# Reading an interface: a nanobody against a metallophosphoesterase-like domain

A phenylalanine flanked by a proline and a glycine sits in a surface loop of this target, offering a broad aromatic face. Near it lie greasy residues, several histidines and a glutamate, so a binder must satisfy both oily and polar neighbors. The target is the metallophosphoesterase TT1561-like domain-containing protein from Desulfovibrionaceae.

Target sequence: MPSAQPLSSFAVPASGTSGAAAPSSGVRTWIVMGDLHDKAARLGEIQGLEEADGIIVTGDLTVTGGAAQARNVLEKLTRYNPVIYAQIGNMDRAEVTDWLAKQGWNTHLCVRELAPGVALMGLGGSTFTPFGTPSEFPESRFADWLEHMWREARTYRHVVLSVHTPPHDTLCDIVGDGIHVGSSAVRDFILDAQPDVCLCGHIHESRAVDRLGRTVLVNPGAFATGGYAVLRLAGDDLSVTLHMLD

Starting nanobody sequence: EVQLVESGGGLVQPGGSLRLSCAASGRTDSIAAMGWYRQAPGKGRELVAGIIVSNSYTGYADSVKGRFTISRDNAKNTLYLQMNSLRPEDTAVYYCAFGPDANSFPYLTDYLYWGQGTLVTVSS

The two are predicted to dock like this:
């Protein structure tokens, strides 16, 4: 919680500020990462990690691992910041969701409050891949889950979507020479509901910022290779920026 | 760089078996996934089977599940595909592929390493 400016150390008359709704709102930040694939050694290189209002993990804590592997990763994160919002990616076994829920950290299929008036909707896993990874779901199930969560999330002033799989046909879902592999259900939801921000991952080579309507879409790339993002709330202004470790 | 050489292709009758081999050489320390693709005449390449290097997790295309088995021999740096109960629709050039990222491996990215291919013909 940001304190009042250093001006609290001098007597500013209350009546001197009475005419304007003086902005006293603090700045909140969340560190956004995903695609850790069991690798958390570089957490200490992130500026502001300990001071952040929390860590948002979009998925792929492990490489086909379960609760034990996910615990190993998240114990390292909690040494820096105990406020965790996390979900499975396609590489995480289904039991990881249950374990995250027991810790109070799960965002998969949940609507969580990041700050007053700011909801986080979580959708983990991916649509089907030719490889057949542990947590894959049909597009129709993605659509149903997003619709269900939206009924609650839409009551908030700001909505952040944390979805492991990027929306189809954006800068965030490109593999190789221009092949789009993202979810059509996620795309259709964003175009219809227009959340403020979509945080995604899954496609490591598509580290990018894009837009779908007014929605700002961010894929920070894999944390395993140094990519992350910072979600910032300043007053009513919600923004997100890409970052890369050296 | 990684160099891949396939072998073991040939002509076989329906219901028969073949074992494909892929010998790898060069720098493989950055490889996260390995597998087999195939390309039938007039069609694109499709993933047949893959292995994630770090934990040996395997995945298979639906069309080959229960009939094909992917495996590797770490000591020989060799990838195998055991193909049983072969069908005419399995006729294709089979390619060994290695890639640096398991999530992108199944999508024919331009940074996969490829062998030259070995032809498998299933015909009476």
């Amino acid at each position: 919680m940001p304190s009042a400016q250093p001006l609290s150390s001098f007597a500013v008359p209350a009546s001197g500020t009475s005419g304007a709704a003086a902005p006293s709102s603090g700045v909140r930040t969340w560190i956004v990462m995903g695609d850790l694939h069991d690798k958390a050694a570089r957490l200490g290189e992130i500026q502001g990690l300990e001071e952040a209002d929390g860590i948002i993990v979009t998925g792929d804590l492990t490489v086909t691992g379960g609760a034990a592997q996910a615990r190993n990763v998240l114990e390292k994160l909690t040494r820096y910041n105990p406020v965790i919002y996390a979900q499975i990616g396609n590489m995480d076994r289904a039991e990881v969701t249950d374990w995250l829920a027991k810790q109070g950290w799960n965002t998969h299929l949940c609507v969580r409050e990041l700050a007053p008036g700011v909801a986080l909707m979580g959708l983990g896993g991916s649509t089907f891949t030719p490889f057949g990874t542990p947590s894959e779901f049909p597009e129709s199930r993605f659509a149903d889950w997003l619709e269900h969560m939206w009924r609650e999330a839409r009551t908030y002033r700001h909505v952040v979507l944390s979805v492991h799989t990027p929306p189809h046909d954006t800068l965030c879902d490109i593999v190789g020479d221009g092949i789009h592999v993202g979810s059509s259900a996620v795309r259709d939801f964003i175009l219809d509901a227009q959340p403020d921000v979509c945080l995604c991952g899954h496609i490591h080579e598509s580290r990018a910022v894009d837009r779908l309507g007014r929605t700002v879409l961010v894929n920070p790339g894999a944390f395993a290779t140094g990519g992350y993002a910072v979600l910032r709330l300043a007053g009513d202004d919600l923004s997100v920026t890409l970052h890369m470790l050296d | 760089e990684v160099q891949l050489v396939e072998s073991g292709g040939g002509l076989v009758q329906p219901g028969g078996s073949l074992r494909l081999s892929c010998a790898a050489s060069g720098r493989t320390d950055s490889i996260a996934a390995m597998g087999w693709y195939r390309q039938a005449p007039g069609k694109g390449r499709e993933l047949v089977a893959g292995i994630i290097v770090s934990n040996s997790y395997t995945g298979y295309a639906d069309s080959v599940k229960g009939r094909f088995t992917i495996s590797r021999d770490n000591a020989k740096n060799t990838l195998y595909l055991q193909m049983n109960s072969l069908r005419p629709e399995d006729t294709a050039v089979y390619y060994c592929a290695f890639g640096p990222d398991a999530n992108s491996f199944p999508y024919l990215t331009d940074y996969l390493y490829w062998g030259q291919g070995t032809l498998v013909t299933v015909s009476s």

The phenylalanine is F131. Residues are numbered sequentially along each chain, without antibody numbering gaps. Structures and effects on binding alike were computed by a structure prediction model, not measured.

In the starting design, the binder's Y57 and I52 (CDR2) and F105 and P106 (CDR3) packed against the target's F131. N55 hydrogen-bonded to the target's V63 backbone and T64, D101 bonded to H204, and Y107 lay against P130, V175 and V181.

## The CDR3 loop

The first design combined S54N, S104V and Y107H. S54 in CDR2 only grazed the target's V63, and S104 in CDR3 had slight contact with V175 and E205. Y107 had the substantial packing described above. With these swaps in place, the binder plausibly bound the target much worse than the starting design, which stayed the current lead. The model could not place the new side chains reliably, so their contacts explain little. One possible reason is that histidine offers less surface than tyrosine to greasy neighbors.

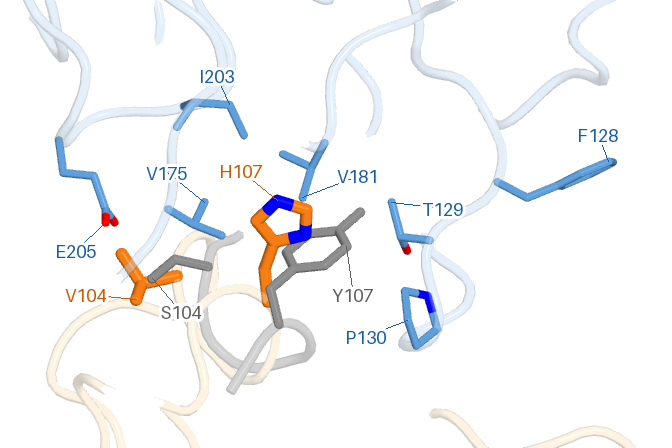
Y107H and S104V near the target's P130, V175, V181 and E205, with old side chains gray, new ones orange and target residues blue. These views use one predicted model apiece and draw its polar contacts as dashes; only those that persist from model to model count as bonds in the text.

The next design carried A102I, T109G and D110T, all in CDR3. A102 had only light contact with the target's M91 and F131, T109 packed on G176, and D110 brushed G176 and D177. Introduced together, the swaps were a predicted improvement for binding over the current lead, and all three were carried forward. I102 now packed on the target's H37, V63 and M91, and T110 hydrogen-bonded to E205 and to the G176 backbone, while G109 kept only faint contact. Larger greasy surface at 102 probably helped, but the three effects cannot be separated.

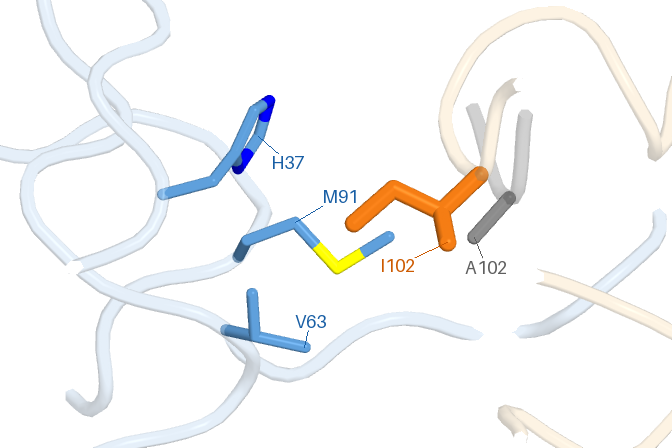
A102I beside the target's H37, V63 and M91.

## Between M91, F131 and E205

I52F and I102W came next. I52 packed on the target's V63, M91 and F131, and I102 on H37, V63 and M91. For binding to the target, the pair was predicted to be strongly detrimental relative to the current lead, which was kept. F52 reached T64, M91 and F131, and W102 held H37 and M91, but neither packed on V63. Bulky rings may fit poorly here, though the modest contact changes do not account for so large a drop.

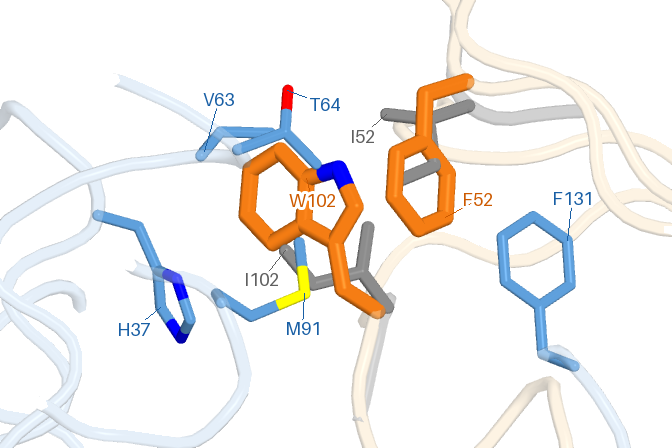
I52F and I102W near the target's V63, M91 and F131.

Now consider I51W, Y57S and I102L, made together. I51 barely met the target's F131; Y57 packed on T64, F131 and P134 and bonded to the G132 backbone; I102 packed as before. Relative to the current lead, the predicted affinity was greatly lowered, and the lead stood. W51 gained nothing notable, S57 merely grazed T64, and L102 lost H37. The likeliest reason is that small serine cannot replace tyrosine's aromatic surface, but the other swaps may have contributed.

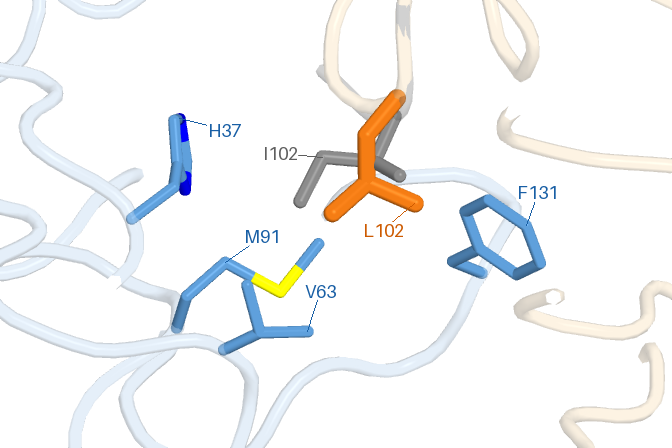
I102L beside the target's H37, V63, M91 and F131.

Y107V and T110S moved attention toward E205. Y107 packed on the target's T129, P130, V175 and V181. T110 bonded to E205 through both side chain and backbone, and to the G176 backbone. With both swaps made, binding was predicted to be compromised relative to the current lead, which remained. V107 kept V175 and V181 but lost T129 and P130, while S110 was left with slight contacts. Valine's smaller surface is a plausible cause, alongside the lost hydrogen bonds.

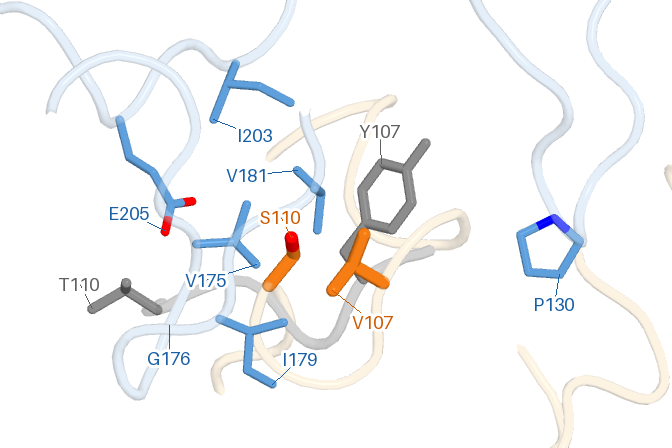
Y107V and T110S near the target's P130, V175, V181 and E205.

Another design paired Y57S with I102M. Y57 and I102 began with the contacts already described for the lead. As long as both swaps were included, the binder was expected to underperform the current lead by a wide margin, so neither was kept. S57 hydrogen-bonded to the target's T64 but lost its packing on F131 and P134, and M102 kept H37 and V63 but not M91. Again, missing aromatic surface at 57 is a reasonable inference, though the pair does not isolate it.

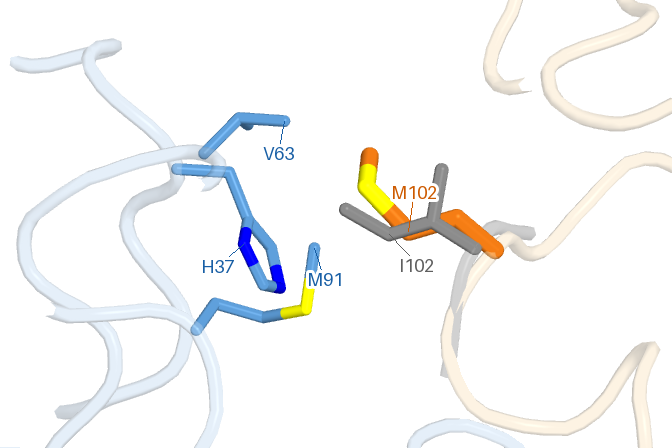
I102M beside the target's H37, V63 and M91.

## The polar edge near D38 and H204

S54Q and N103Q both lengthened polar side chains. S54 barely reached the target's V63, whereas N103 bonded to D35, D60, H204 and the H202 backbone. With the swaps in place, the binder plausibly bound the target better than the current lead, and both were carried forward. Q54 now bonded to D38 and packed on V63; Q103 bonded to D60, N90 and H202 and packed on M91, H202 and H204. The added length probably let these amides reach further, but the gain belongs to the pair.

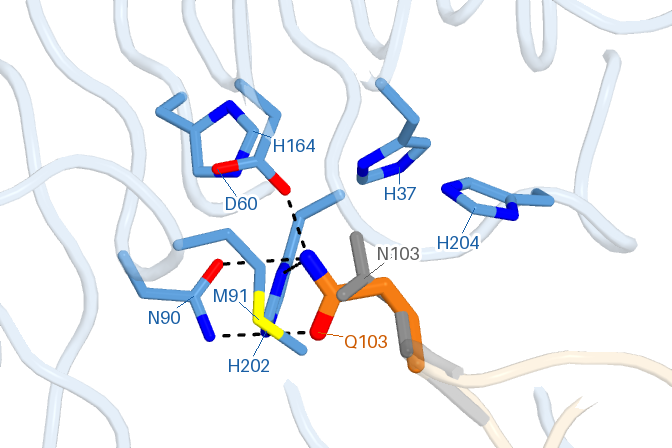
N103Q near the target's D60, N90, M91, H202 and H204.

Q54V and T110N then replaced Q54, with its D38 bond and V63 packing, and T110, with its side-chain bond to E205. Introduced together, they were a predicted neutral change, about level with the current lead, and were not carried forward. V54 kept V63 but lost D38, while N110 only brushed G176 and D177. S104 also lost a bond to E205, yet Y111 gained packing on V175 and G176. These gains may have offset the losses.

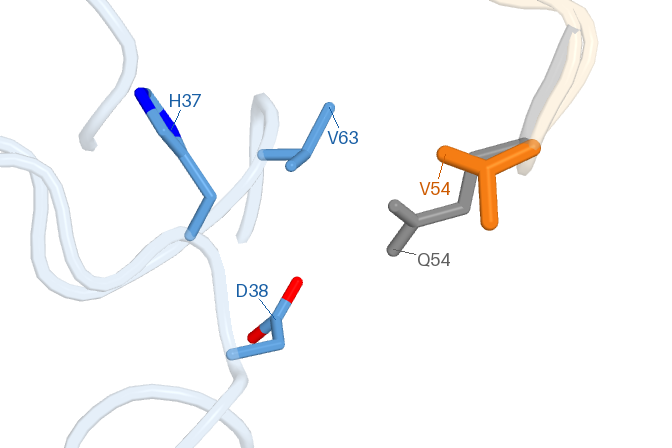
Q54V near the target's H37, D38 and V63.

## Around the F131 loop

The design with G59D, S104M and T110N began from a G59 that barely met the target's F131, and from S104 and T110 side chains that each bonded to E205. For binding to the target, the trio was predicted to be detrimental relative to the current lead, which was retained. D59 packed on F131 and bonded to the G132 backbone, but I52 and Y57 lost their packing on F131. M104 barely touched E205, and N110 packed on V175. Methionine is a poor substitute for serine's hydrogen-bonding hydroxyl, which may be part of the cause.

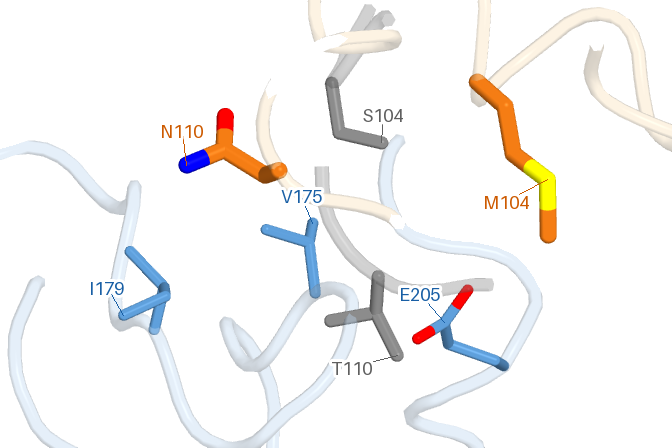
T110N and S104M near the target's V175 and E205.

G59A was joined by Y107H. G59 again had only slight contact with the target's F131, while Y107 packed on T129, P130, V175 and V181. Relative to the current lead, the predicted affinity was greatly lowered, and the lead was unchanged. A59 packed on F131, but I52 and Y57 no longer did; H107 kept V181, met I203 and lost the rest. Histidine's smaller, more polar ring probably suits these greasy neighbors less well.

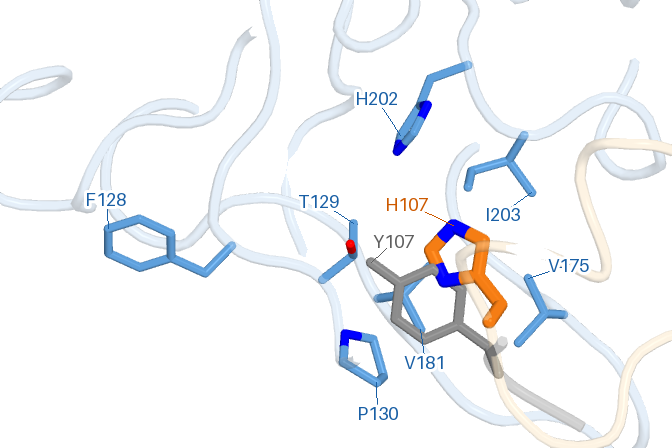
Y107H near the target's T129, P130, V175, V181 and I203.

I102M returned, this time with P106I. I102 packed on the target's H37, V63 and M91, and P106 on P130 and F131. With both made, binding was predicted to be improved over the current lead, and both were carried forward. M102 kept H37 and V63, and I106 kept F131. Elsewhere, Y60 formed a backbone bond with F131 and Y107 gained a hydrogen bond to H202, while I52 lost V63 and M91. The direct contacts at 102 and 106 shrank, so they do not explain the gain.

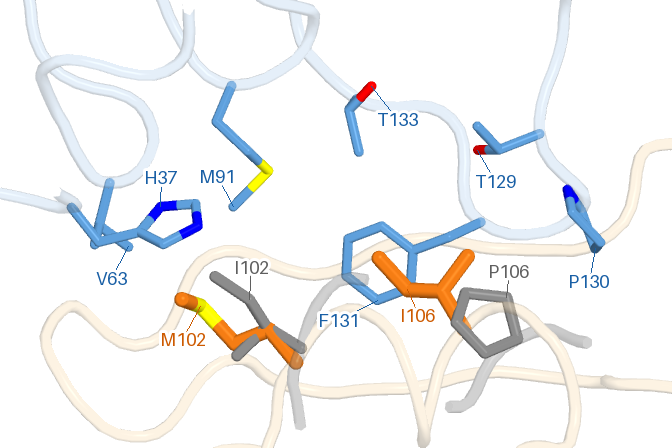
I102M and P106I near the target's H37, V63, P130 and F131.

## Both loops together

Q54A, M102G and T110D were tried as a set. Q54 bonded to the target's D38 and packed on V63, M102 packed on H37 and V63, and T110 bonded to E205 through side chain and backbone. As long as these swaps were included, the binder was expected to fall far behind the current lead, which was kept. A54 and G102 made no steady contact, and D110 put a negative charge near E205's own. Lost side-chain surface and like-charge repulsion are both plausible contributors.

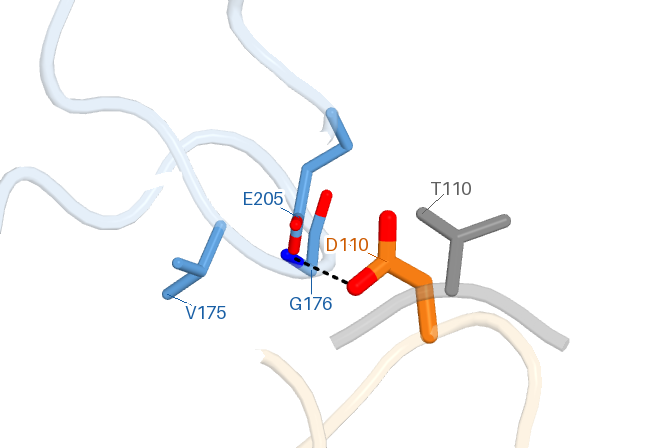
T110D near the target's V175, G176 and E205.

G50W and Y107H followed. G50 barely met the target's F131, while Y107 packed on T129, P130, V175, V181, H202 and I203 and bonded to H202. With these swaps, the binder plausibly bound the target much worse than the current lead, which did not change. W50 packed on F131, but I52 and Y57 lost that contact; H107 lost P130, I203 and H202. The large tryptophan may have displaced its neighbors, though the histidine could equally be responsible.

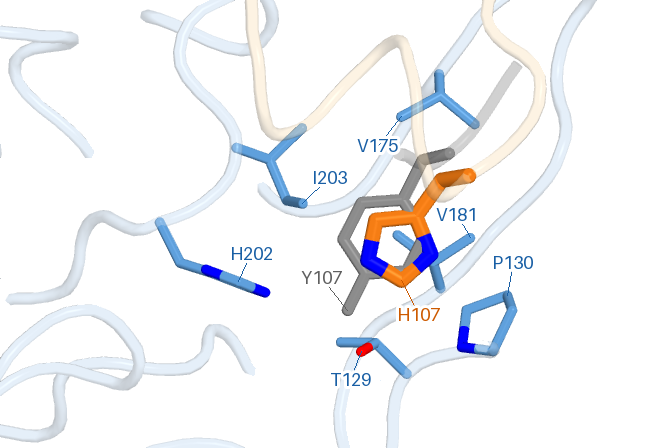
Y107H near the target's T129, P130, V175, V181 and H202.

G50F, Y107K and G109D altered the same G50 and Y107, plus G109, which had slight contact with the target's V175, G176 and E205. Introduced together, they were a large predicted setback against the current lead, which stayed in place. The model gave no dependable position for the new residues, so contacts cannot assign blame. A charged lysine among greasy neighbors is one likely problem.

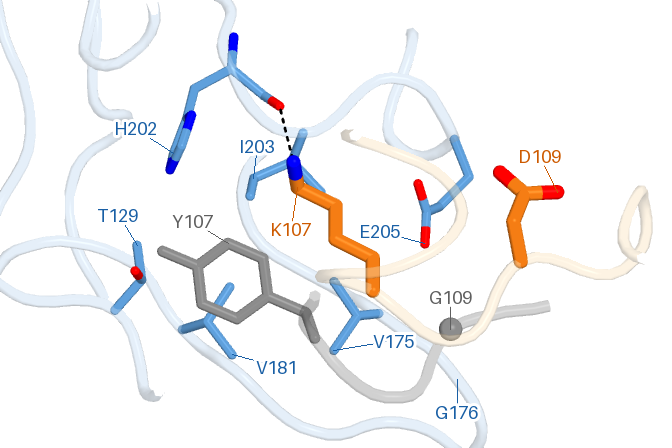
Y107K and G109D near the target's V175, G176, V181 and E205.

I51L, I106V and Y107H completed the series. I51 barely touched the target's F131, I106 packed on it, and Y107 had the broad contacts just described. For binding to the target, the set was predicted to be strongly detrimental relative to the current lead, and was not adopted. V106 packed on T129 and F131. H107 kept its H202 bond and T129, V175 and V181, but lost P130 and I203. Keeping that bond evidently did not rescue the design; reduced packing surface may matter more.

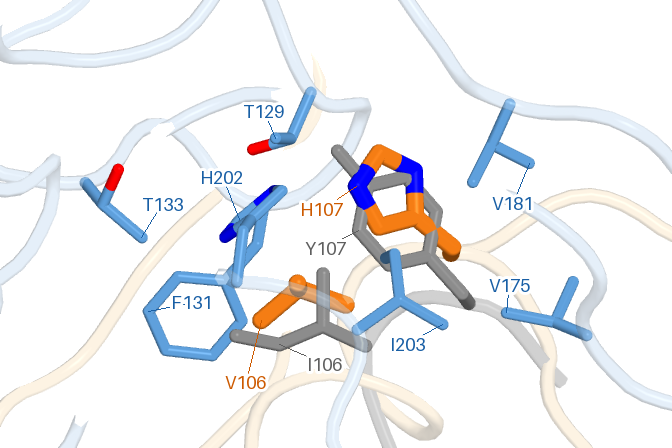
Y107H and I106V near the target's T129, F131, V175, V181 and H202.

The overall best was therefore the design that introduced I102M and P106I on top of the earlier gains. It was predicted to bind far better than the starting nanobody, with a confidently modelled interface. It differs from the start by S54Q, A102M, N103Q, P106I, T109G and D110T.

Final sequence: EVQLVESGGGLVQPGGSLRLSCAASGRTDSIAAMGWYRQAPGKGRELVAGIIVQNSYTGYADSVKGRFTISRDNAKNTLYLQMNSLRPEDTAVYYCAFGPDMQSFIYLGTYLYWGQGTLVTVSS

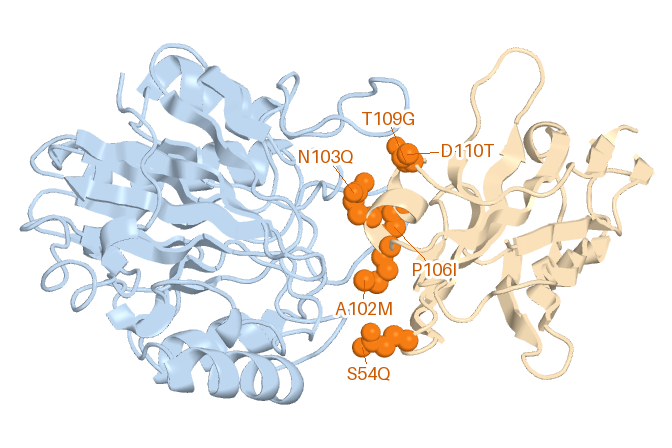
The whole final complex, with the target pale blue, the binder pale orange and the side chains that differ from the start shown as orange spheres.

## What this target wants from a binder

The predictions favor a large aromatic residue at 107, where tyrosine packs beside the target's P130, V175 and V181. Histidine, valine and lysine all appeared in losing designs there, though never alone. Tyrosine is also favored at 57, against F131 and P134; serine fared badly in both designs that carried it, again with other swaps.

Position 102 favors a medium-sized greasy side chain facing H37 and V63. Isoleucine and methionine both appeared in leads, while tryptophan and glycine appeared only in poor designs. At 106, isoleucine is a good choice against F131.

Along the polar edge, glutamine suits 54 and 103, although valine at 54 held level in one pairing. Near E205, the predictions favor neutral residues able to hydrogen-bond, such as S104 and T110, and advise against an added negative charge. T110 is not indispensable, since asparagine was tolerated once.

Finally, G50 and G59 are best left small: every larger replacement arrived in a weaker design, usually with the packing on F131 disturbed. N55 and D101 were never varied, but their modelled hydrogen bonds to V63, T64 and H204 are reason to keep them.